Shaping a nanobody against a Stackebrandtia OB-fold protein

The target is a Stackebrandtia protein annotated as nucleic acid binding OB-fold, tRNA/helicase-type, possibly a single domain of it: MPEHNRRRWAEILRRLTASEEDLYADQVRAESAKSGCRSCDSLERGVVAKVSGRITTVTFTPVATMPVLEAELYDGTSTVVLAWLGRRRIVGIEPGRRLIAAGRVAIRDEDRRVIYNPWYEIADTGG

The starting binder is a nanobody of 112 residues: EVQLVESGGGLVQAGGSLRLSCVASGITISDDQMAWYRQPPGNERDWVATIILDLTNYADSVKGRFTVSRDNAKNTLYLQMNSLEPEDTATYYCWDQDNEIWGQGTLVTVSS

Here is the predicted structure of the unmutated complex.
């Protein structure tokens, strides 16, 4: 009985039972692959880039003179932080929404990719 | 010397139009992320519009009435303001986010 055939079947079964996180990442990556957009894991300091993904978290930091609204955008490869300075709330910016954003990439702290005051468009309504 | 100088403000009747200019010197703004902000009398500075490359966003209060654009040959950012309302009265500021430079502002007064 050739063990090579059993190994092939085991590999097929492993693919059929891929973790929910892997399947979600594949789905988001496929949804986020758009012409002109760069993957979040390829963003470098100082480049102007367009990204597409889903918002995973939205946080608000009350600073006395300039509140900050932040959203994490996940594209199936990695996350970029979108930070709006001086904004408390933006209609449509909520977890689960698909978003296209653009701006110059900065690095916050040691390795957090951030785009400040990005251009954005809510993709769920326009494609 | 690096600076942004706004112009084109003035007094206009409601329903009227103005075009603001922001001329940059000492820097090239053609690829910069630029914005317009406004500060109504006695209030905080509010975001109006953003431009990066050919992508633009507008505050809800000005969508459909205001258009931001730039002329790279003149190193100038524009804000075309149509259908002006008294609530648009403010000092308008040009902002170069990449260089972190504000202009000095130009006053727009819209009379009813």
């Amino acid at each position: 009985m050739p063990e090579h055939n059993r190994r092939r079947w085991a590999e097929i079964l492993r693919r059929l039972t891929a973790s929910e996180e892997d399947l979600y990442a594949d789905q988001v990556r496929a949804e986020s692959a758009k012409s002109g957009c760069r993957s979040c894991d390829s963003l470098e300091r100082g480049v102007v880039a367009k990204v597409s993904g889903r918002i995973t978290t939205v946080t608000f930091t009350p600073v006395a003179t300039m509140p900050v609204l932040e959203a994490e955008l996940y594209d199936g490869t990695s996350t970029v932080v979108l930070a709006w300075l001086g904004r408390r709330r933006i209609v449509g910016i909520e977890p689960g929404r698909r978003l296209i954003a653009a701006g110059r990439v900065a690095i916050r702290d040691e390795d957090r990719r951030v785009i400040y005051n990005p251009w954005y468009e809510i993709a769920d309504t326009g494609g | 010397e690096v600076q942004l100088v706004e112009s084109g403000g003035g007094l206009v009747q409601a329903g009227g139009s103005l075009r603001l200019s922001c001329v940059a010197s000492g820097i090239t703004i053609s690829d910069d992320q630029m914005a317009w902000y406004r500060q109504p009398p006695g209030n905080e500075r509010d975001w109006v519009a953003t431009i990066i490359l050919d992508l633009t966003n507008y505050a809800d209060s000005v969508k459909g009435r205001f258009t931001v654009s730039r002329d790279n040959a003149k190193n100038t950012l524009y804000l075309q303001m149509n259908s002006l309302e008294p609530e648009d009265t403010a000092t308008y500021y040009c902002w170069d986010q990449d260089n972190e430079i504000w202009g000095q502002g130009t006053l727009v007064t819209v009379s009813s």

The site lies mostly on the target's strands, where hydrophobic V48 and aromatic Y116 and W119 sit alongside positively charged R104. The binder's CDR2 loop covers target V48 and W119, while CDR1 and CDR3 reach target R104, Y116 and N117. Numbering runs sequentially along each chain and follows no antibody scheme. All structures and binding outcomes here come from computation, with nothing measured in a lab.

Is there any binding benefit from D32S? Yes, a predicted benefit. This CDR1 position only grazes target R104, as either aspartate or serine. Removing a negative charge beside an arginine is not an obvious gain, and the contacts don't explain it. The S32 variant becomes the best design so far.

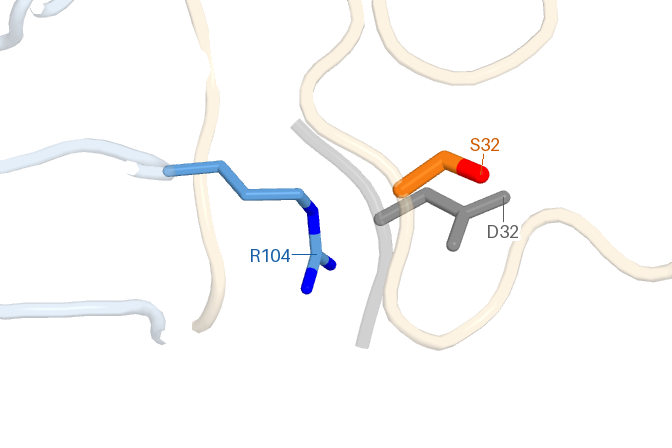
D32S beside target R104, with the old side chain in gray, the new one in orange and the target in blue. Here and below, any dashes link polar atoms that lie close in one sampled model; only those that persist from model to model count as bonds in the text.

Does D31N/I52L bind better or worse than the best design so far? Worse; predicted binding drops. Binder residue 31 in CDR1 hydrogen bonds to target R104 through its backbone, which asparagine preserves. In CDR2, leucine rests against target V48 and G103 just as isoleucine does. Binder Y37 even gains contact with target M66, so the cause of the loss is unclear. The pair is set aside.

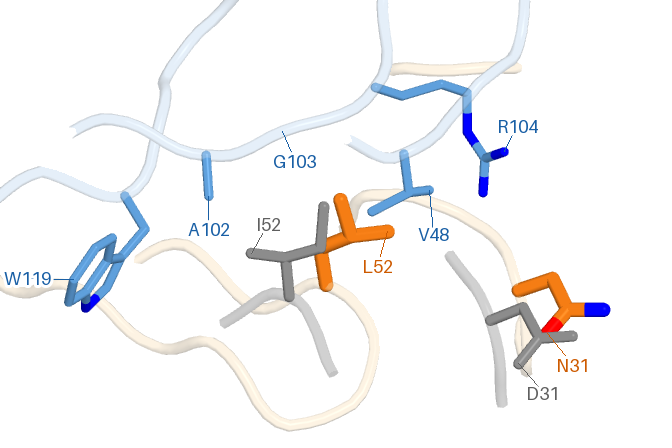
D31N/I52L with target V48, G103, R104 and W119.

Does D31N/N57D enhance binding? No, it sharply reduces predicted binding, and the binder has no reliable placement on the target. Binder N57 in CDR2 normally lies against target W119 and Y120 and hydrogen bonds to the Y120 backbone. Aspartate lacks the amide's donor group and may break that bond, though this step can't separate the mutations. Neither is kept.

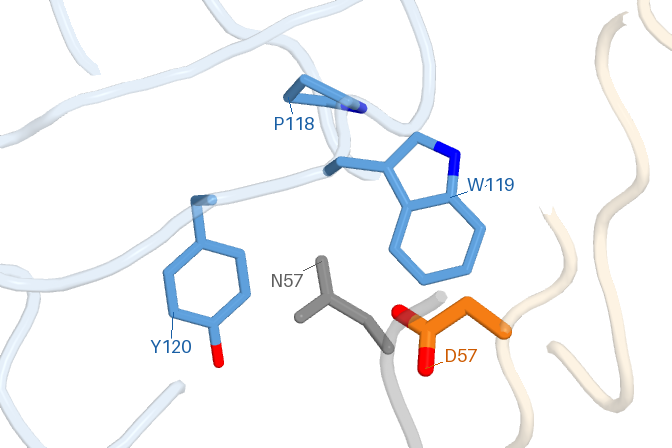
N57D with target P118, W119 and Y120.

Is anything gained from L53E/N99Y? No, the pair is a predicted liability. Binder L53 in CDR2 leans on target V48, which glutamate hardly reaches, and position 99 in CDR3 has no consistent contact before or after. Losing a hydrophobic contact may be the cost in this version of the binder, which stays unchanged.

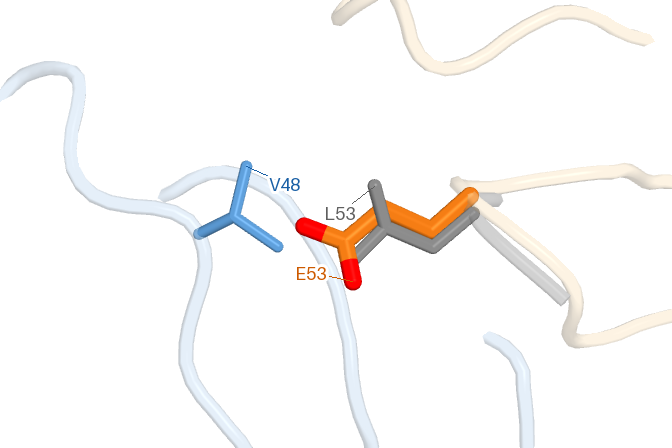
L53E next to target V48.

Would N57Y bind better or worse? Far worse, by prediction, with no trustworthy bound structure. This single mutation replaces the compact amide that fits against target W119 and Y120 and bonds to the Y120 backbone. A tyrosine ring is probably too bulky to take its place, so the binder keeps N57.

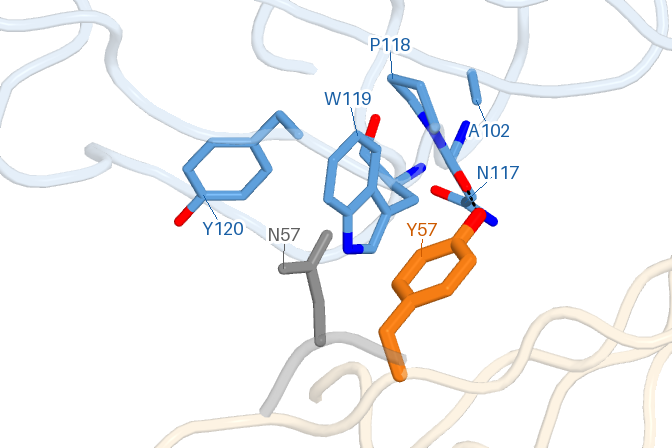
N57Y among target N117, P118, W119 and Y120.

Does S32D/T50N/Q97F strengthen binding? No, computed binding falls steeply and the binder's position becomes uncertain. S32D undoes the earlier gain, and T50N alters a CDR2 residue that brushes target N117. Q97F removes a CDR3 glutamine that sits against target Y116 and N117, hydrogen bonding to the Y116 backbone and to N117. Phenylalanine can't make those bonds, which makes it a plausible suspect, but all three mutations arrive and are discarded together.

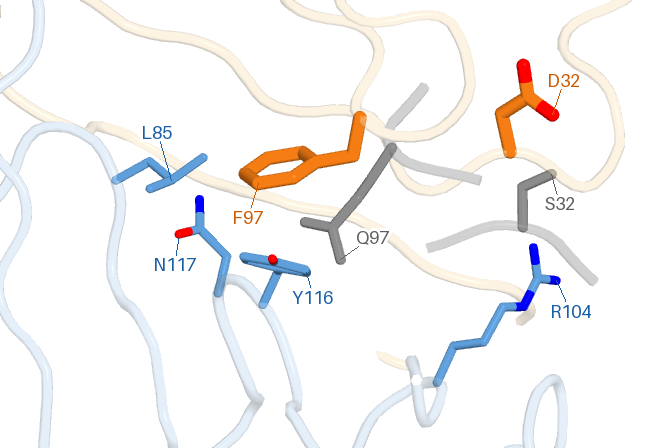
S32D and Q97F with target L85, R104, Y116 and N117.

Does any benefit come from D31N/I52L/L53E? None; the model treats the set as a liability. Binder N31 retains the backbone bond to target R104, L52 adds R104 to its contacts with target V48 and G103, and binder Y37 meets target L85. Against that, E53 gives up most of the leucine's contact with V48. The added contacts apparently don't compensate, and the set is dropped.

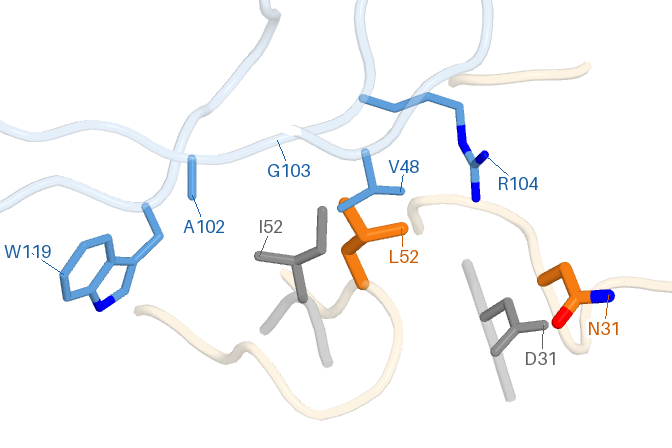
D31N and I52L near target V48, G103, R104 and W119.

Is Q33V/Q97F a better or a worse binder? Much worse in the prediction, which finds no convincing way to dock it. Binder Q33 in CDR1 hydrogen bonds to the backbone of target Y116 and N117, and Q97 bonds to the same stretch. Nonpolar replacements would leave those polar groups without partners, a likely reason for the loss. Both glutamines stay.

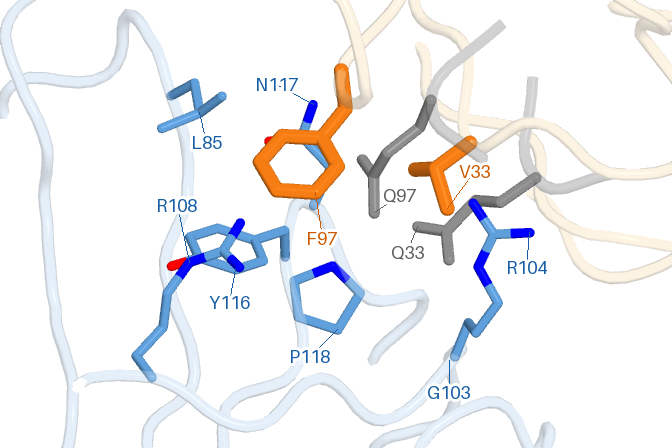
Q33V/Q97F with target L85, R104, Y116 and N117.

Does I52L alone enhance binding? No, it reduces modelled binding. Both side chains touch target V48 and G103, so the contacts offer no explanation. Isoleucine branches closer to the backbone than leucine does, and that shape may fit better in the present arrangement. The best design so far still carries only D32S.

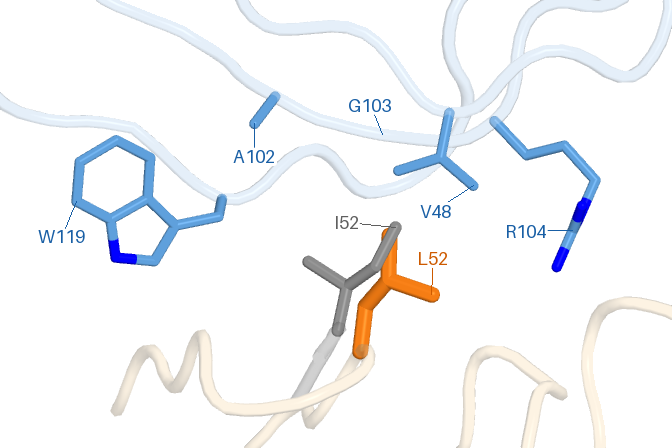
I52L with target V48, A102, G103, R104 and W119.

Is there a benefit in S32G/L55T/D98N? No, it is a large predicted liability, leaving no dependable complex. Glycine could loosen CDR1, threonine shortens a CDR2 leucine that lies against target K50 and W119, and asparagine removes the charge behind the salt bridge from binder D98 in CDR3 to target R104. Any of these could matter, and none is carried forward.

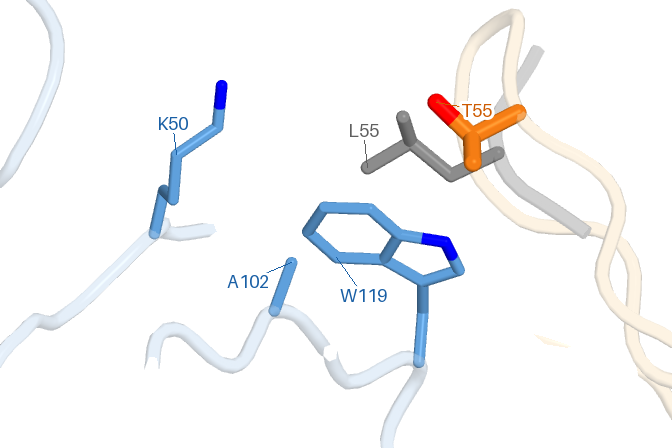
L55T with target K50, A102 and W119.

Does L53F/T56R bind better or worse than the best design so far? Worse; binding is expected to drop. Phenylalanine still rests on target V48, and binder residue 56 still hydrogen bonds to target W119 through its backbone. The unchanged contacts don't reveal whether added bulk or added charge in CDR2 is responsible. The pair is not kept.

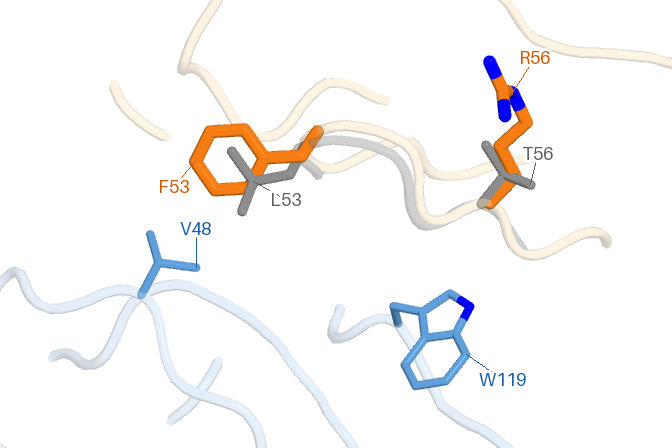
L53F/T56R with target V48 and W119.

Does I52L/N57D/N99Y enhance binding? Yes, it enhances predicted binding. Binder L52 now reaches target R104 and W119 as well as V48 and G103. Binder D57 stays against W119 but lets go of target Y120, and Y99 makes no lasting contact. Elsewhere, binder Q97 loses its hydrogen bonds to target Y116 and N117, while the framework becomes more involved: binder Y37 meets target L85, binder E44 meets target P67, and binder R45 forms a backbone-to-backbone hydrogen bond with target T65.

Such widespread changes suggest that the nanobody settles differently on the target. Each mutation has already appeared in a losing variant, and I52L loses on its own, so the gain seems to depend on the combination. All three join D32S in the best design so far.

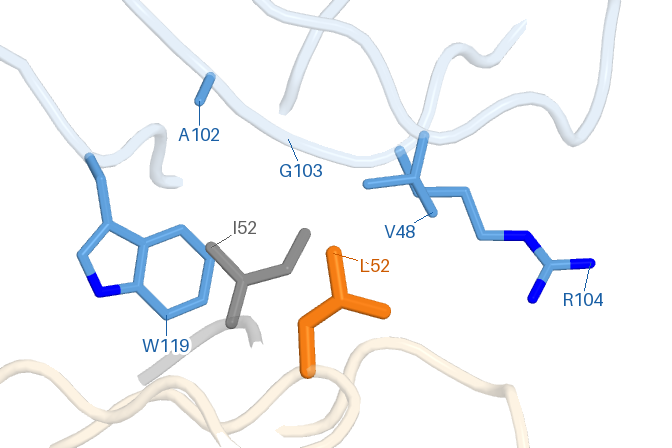
I52L amid target V48, G103, R104 and W119.

Is there any binding benefit from D31N/L53E? Yes, a large predicted benefit. Binder N31 keeps the backbone bond to target R104. L53 no longer has a stable contact in this background, so a glutamate that skims target V48 probably sacrifices little. Binder Q39 in the framework also gains a hydrogen bond to target T65, although these modest changes don't fully explain the size of the gain. Both mutations are kept. The result differs from the losing D31N/I52L/L53E variant only by N57D/N99Y, which shows how much the surrounding sequence matters.

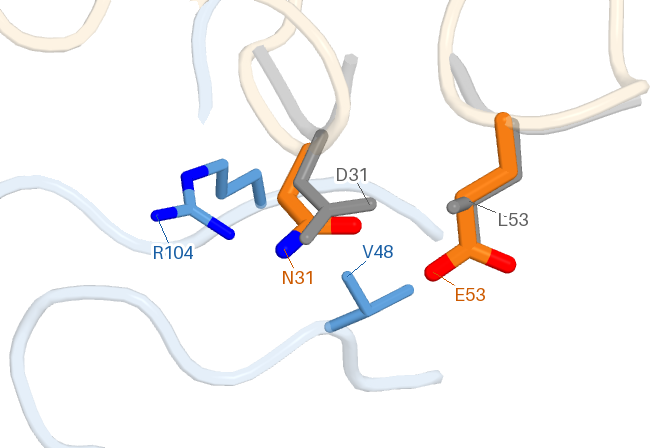
D31N/L53E with target V48 and R104.

Would Q33N bind better or worse? Worse; computed binding drops. Asparagine preserves the hydrogen bond to the backbone of target Y116 but no longer lies against target R104, and the bond from binder Q39 to target T65 disappears too. Glutamine's extra carbon seems to provide the reach needed to bond and pack at once, so Q33 stays.

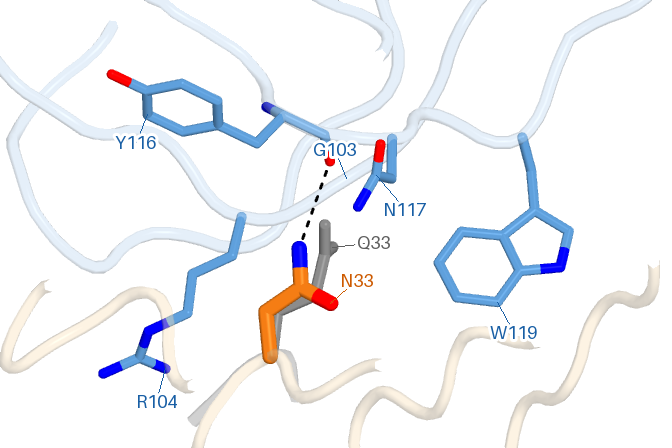
Q33N with target G103, R104, Y116 and N117.

Does D98G improve binding? No, it greatly reduces predicted binding. The aspartate forms a salt bridge with target R104, whereas glycine has no persistent contact. This step isolates the position and points to the charge pair as important, though glycine may also make CDR3 more flexible. D98 is retained.

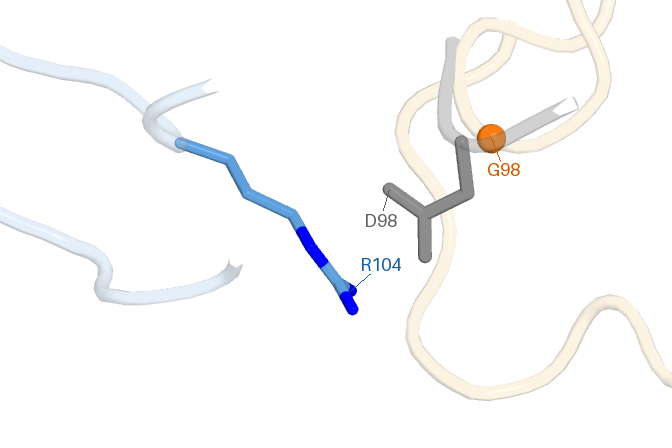
D98G beside target R104.

Is anything gained from I29L/S32E/L52F? No, it is a severe liability in the model, and the binder can't be placed with confidence. Binder I29 in CDR1 has no regular target contact, and S32 only grazes target R104. L52, however, nestles among target V48, G103, R104 and W119, where a rigid ring may not fit. That explanation is tentative with three mutations at once, and all are dropped.

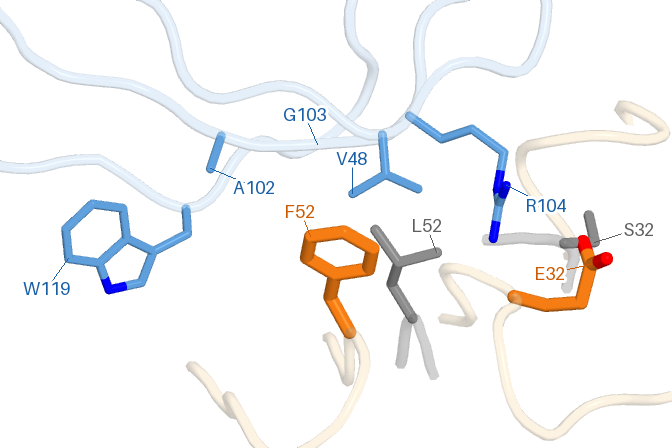
S32E and L52F with target V48, G103, R104 and W119.

Does A35S/T50L/D57A bind better or worse? Far worse, as predicted, with no well-defined complex. Binder A35 lightly touches target N117, while T50 and D57 both press against target W119. Enlarging one and trimming the other may spoil the fit around the tryptophan, though no single mutation can be blamed. The best design so far is unchanged.

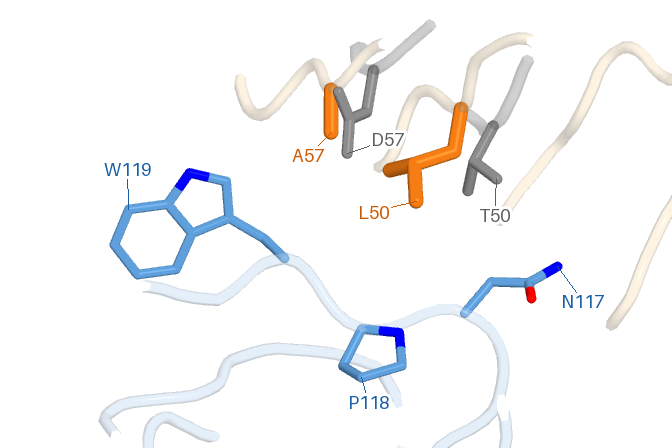
T50L and D57A with target N117, P118 and W119.

Does S32E enhance binding? No, it reduces expected binding. Like serine, glutamate makes only glancing contact with target R104, so the contacts again say little. Serine outperforms both acidic residues tried here, which suggests a preference for a small, neutral side chain despite the nearby arginine. S32 stays.

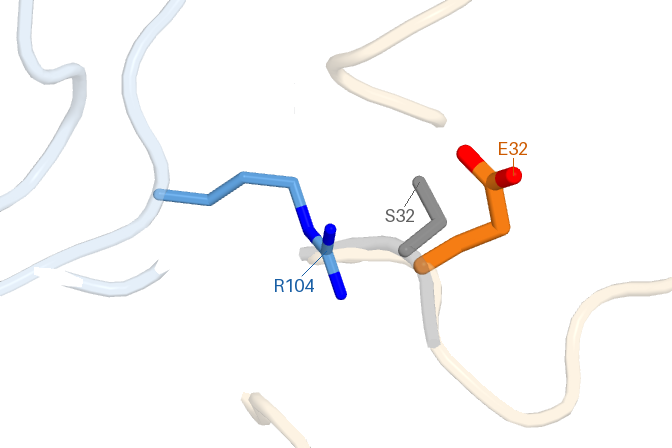
S32E beside target R104.

The best design overall carries D31N/D32S/I52L/L53E/N57D/N99Y. Its interface is modelled with confidence, and it is predicted to bind far better than the starting nanobody.

Its sequence is: EVQLVESGGGLVQAGGSLRLSCVASGITISNSQMAWYRQPPGNERDWVATILEDLTDYADSVKGRFTVSRDNAKNTLYLQMNSLEPEDTATYYCWDQDYEIWGQGTLVTVSS

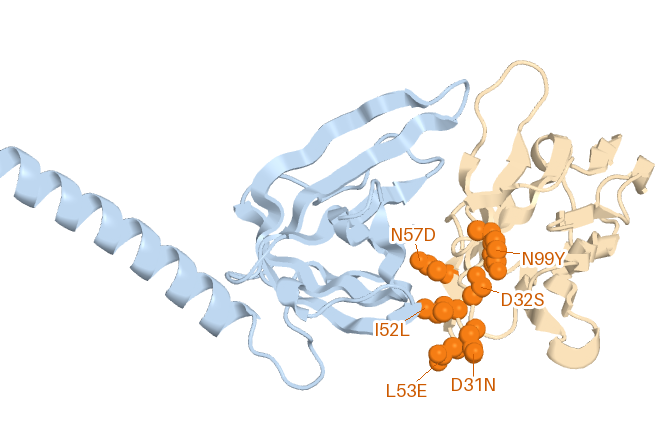
The whole final complex, with the target in pale blue, the binder in pale orange and the side chains that differ from the start as orange spheres.

Around target R104 and Y116, the predictions favor precisely placed polar groups: an aspartate at binder position 98 for the salt bridge, and glutamines at 33 and 97. In the final model, Q33 lies against R104 and bonds to the Y116 backbone, while Q97 lies against Y116 and bonds to the R104 backbone. Around target V48 and W119, they favor a medium-sized aliphatic residue at binder position 52, with T50, L55 and a compact residue at 57 surrounding the tryptophan. Binder positions 31 and 56 contribute through their backbones.

The favored design also spreads across a wider surface. The binder's aromatic Y37, W47, W95 and W102 cover target M66, L85, G86, R87 and Y116. Binder Q39 and R45 hydrogen bond to target T65, and binder E44 pairs with target R88. None of these binder residues is mutated in any step, so their importance is inferred from the modelled structure alone.

The predictions argue against removing binder D98, shortening Q33, or putting an acid at 32 or a tyrosine at 57. Less directly, they also disfavor phenylalanine at 52 or 97. They favor N31, L52, E53, D57 and Y99 together, and since each also appears in a losing variant, none should be assumed to help alone.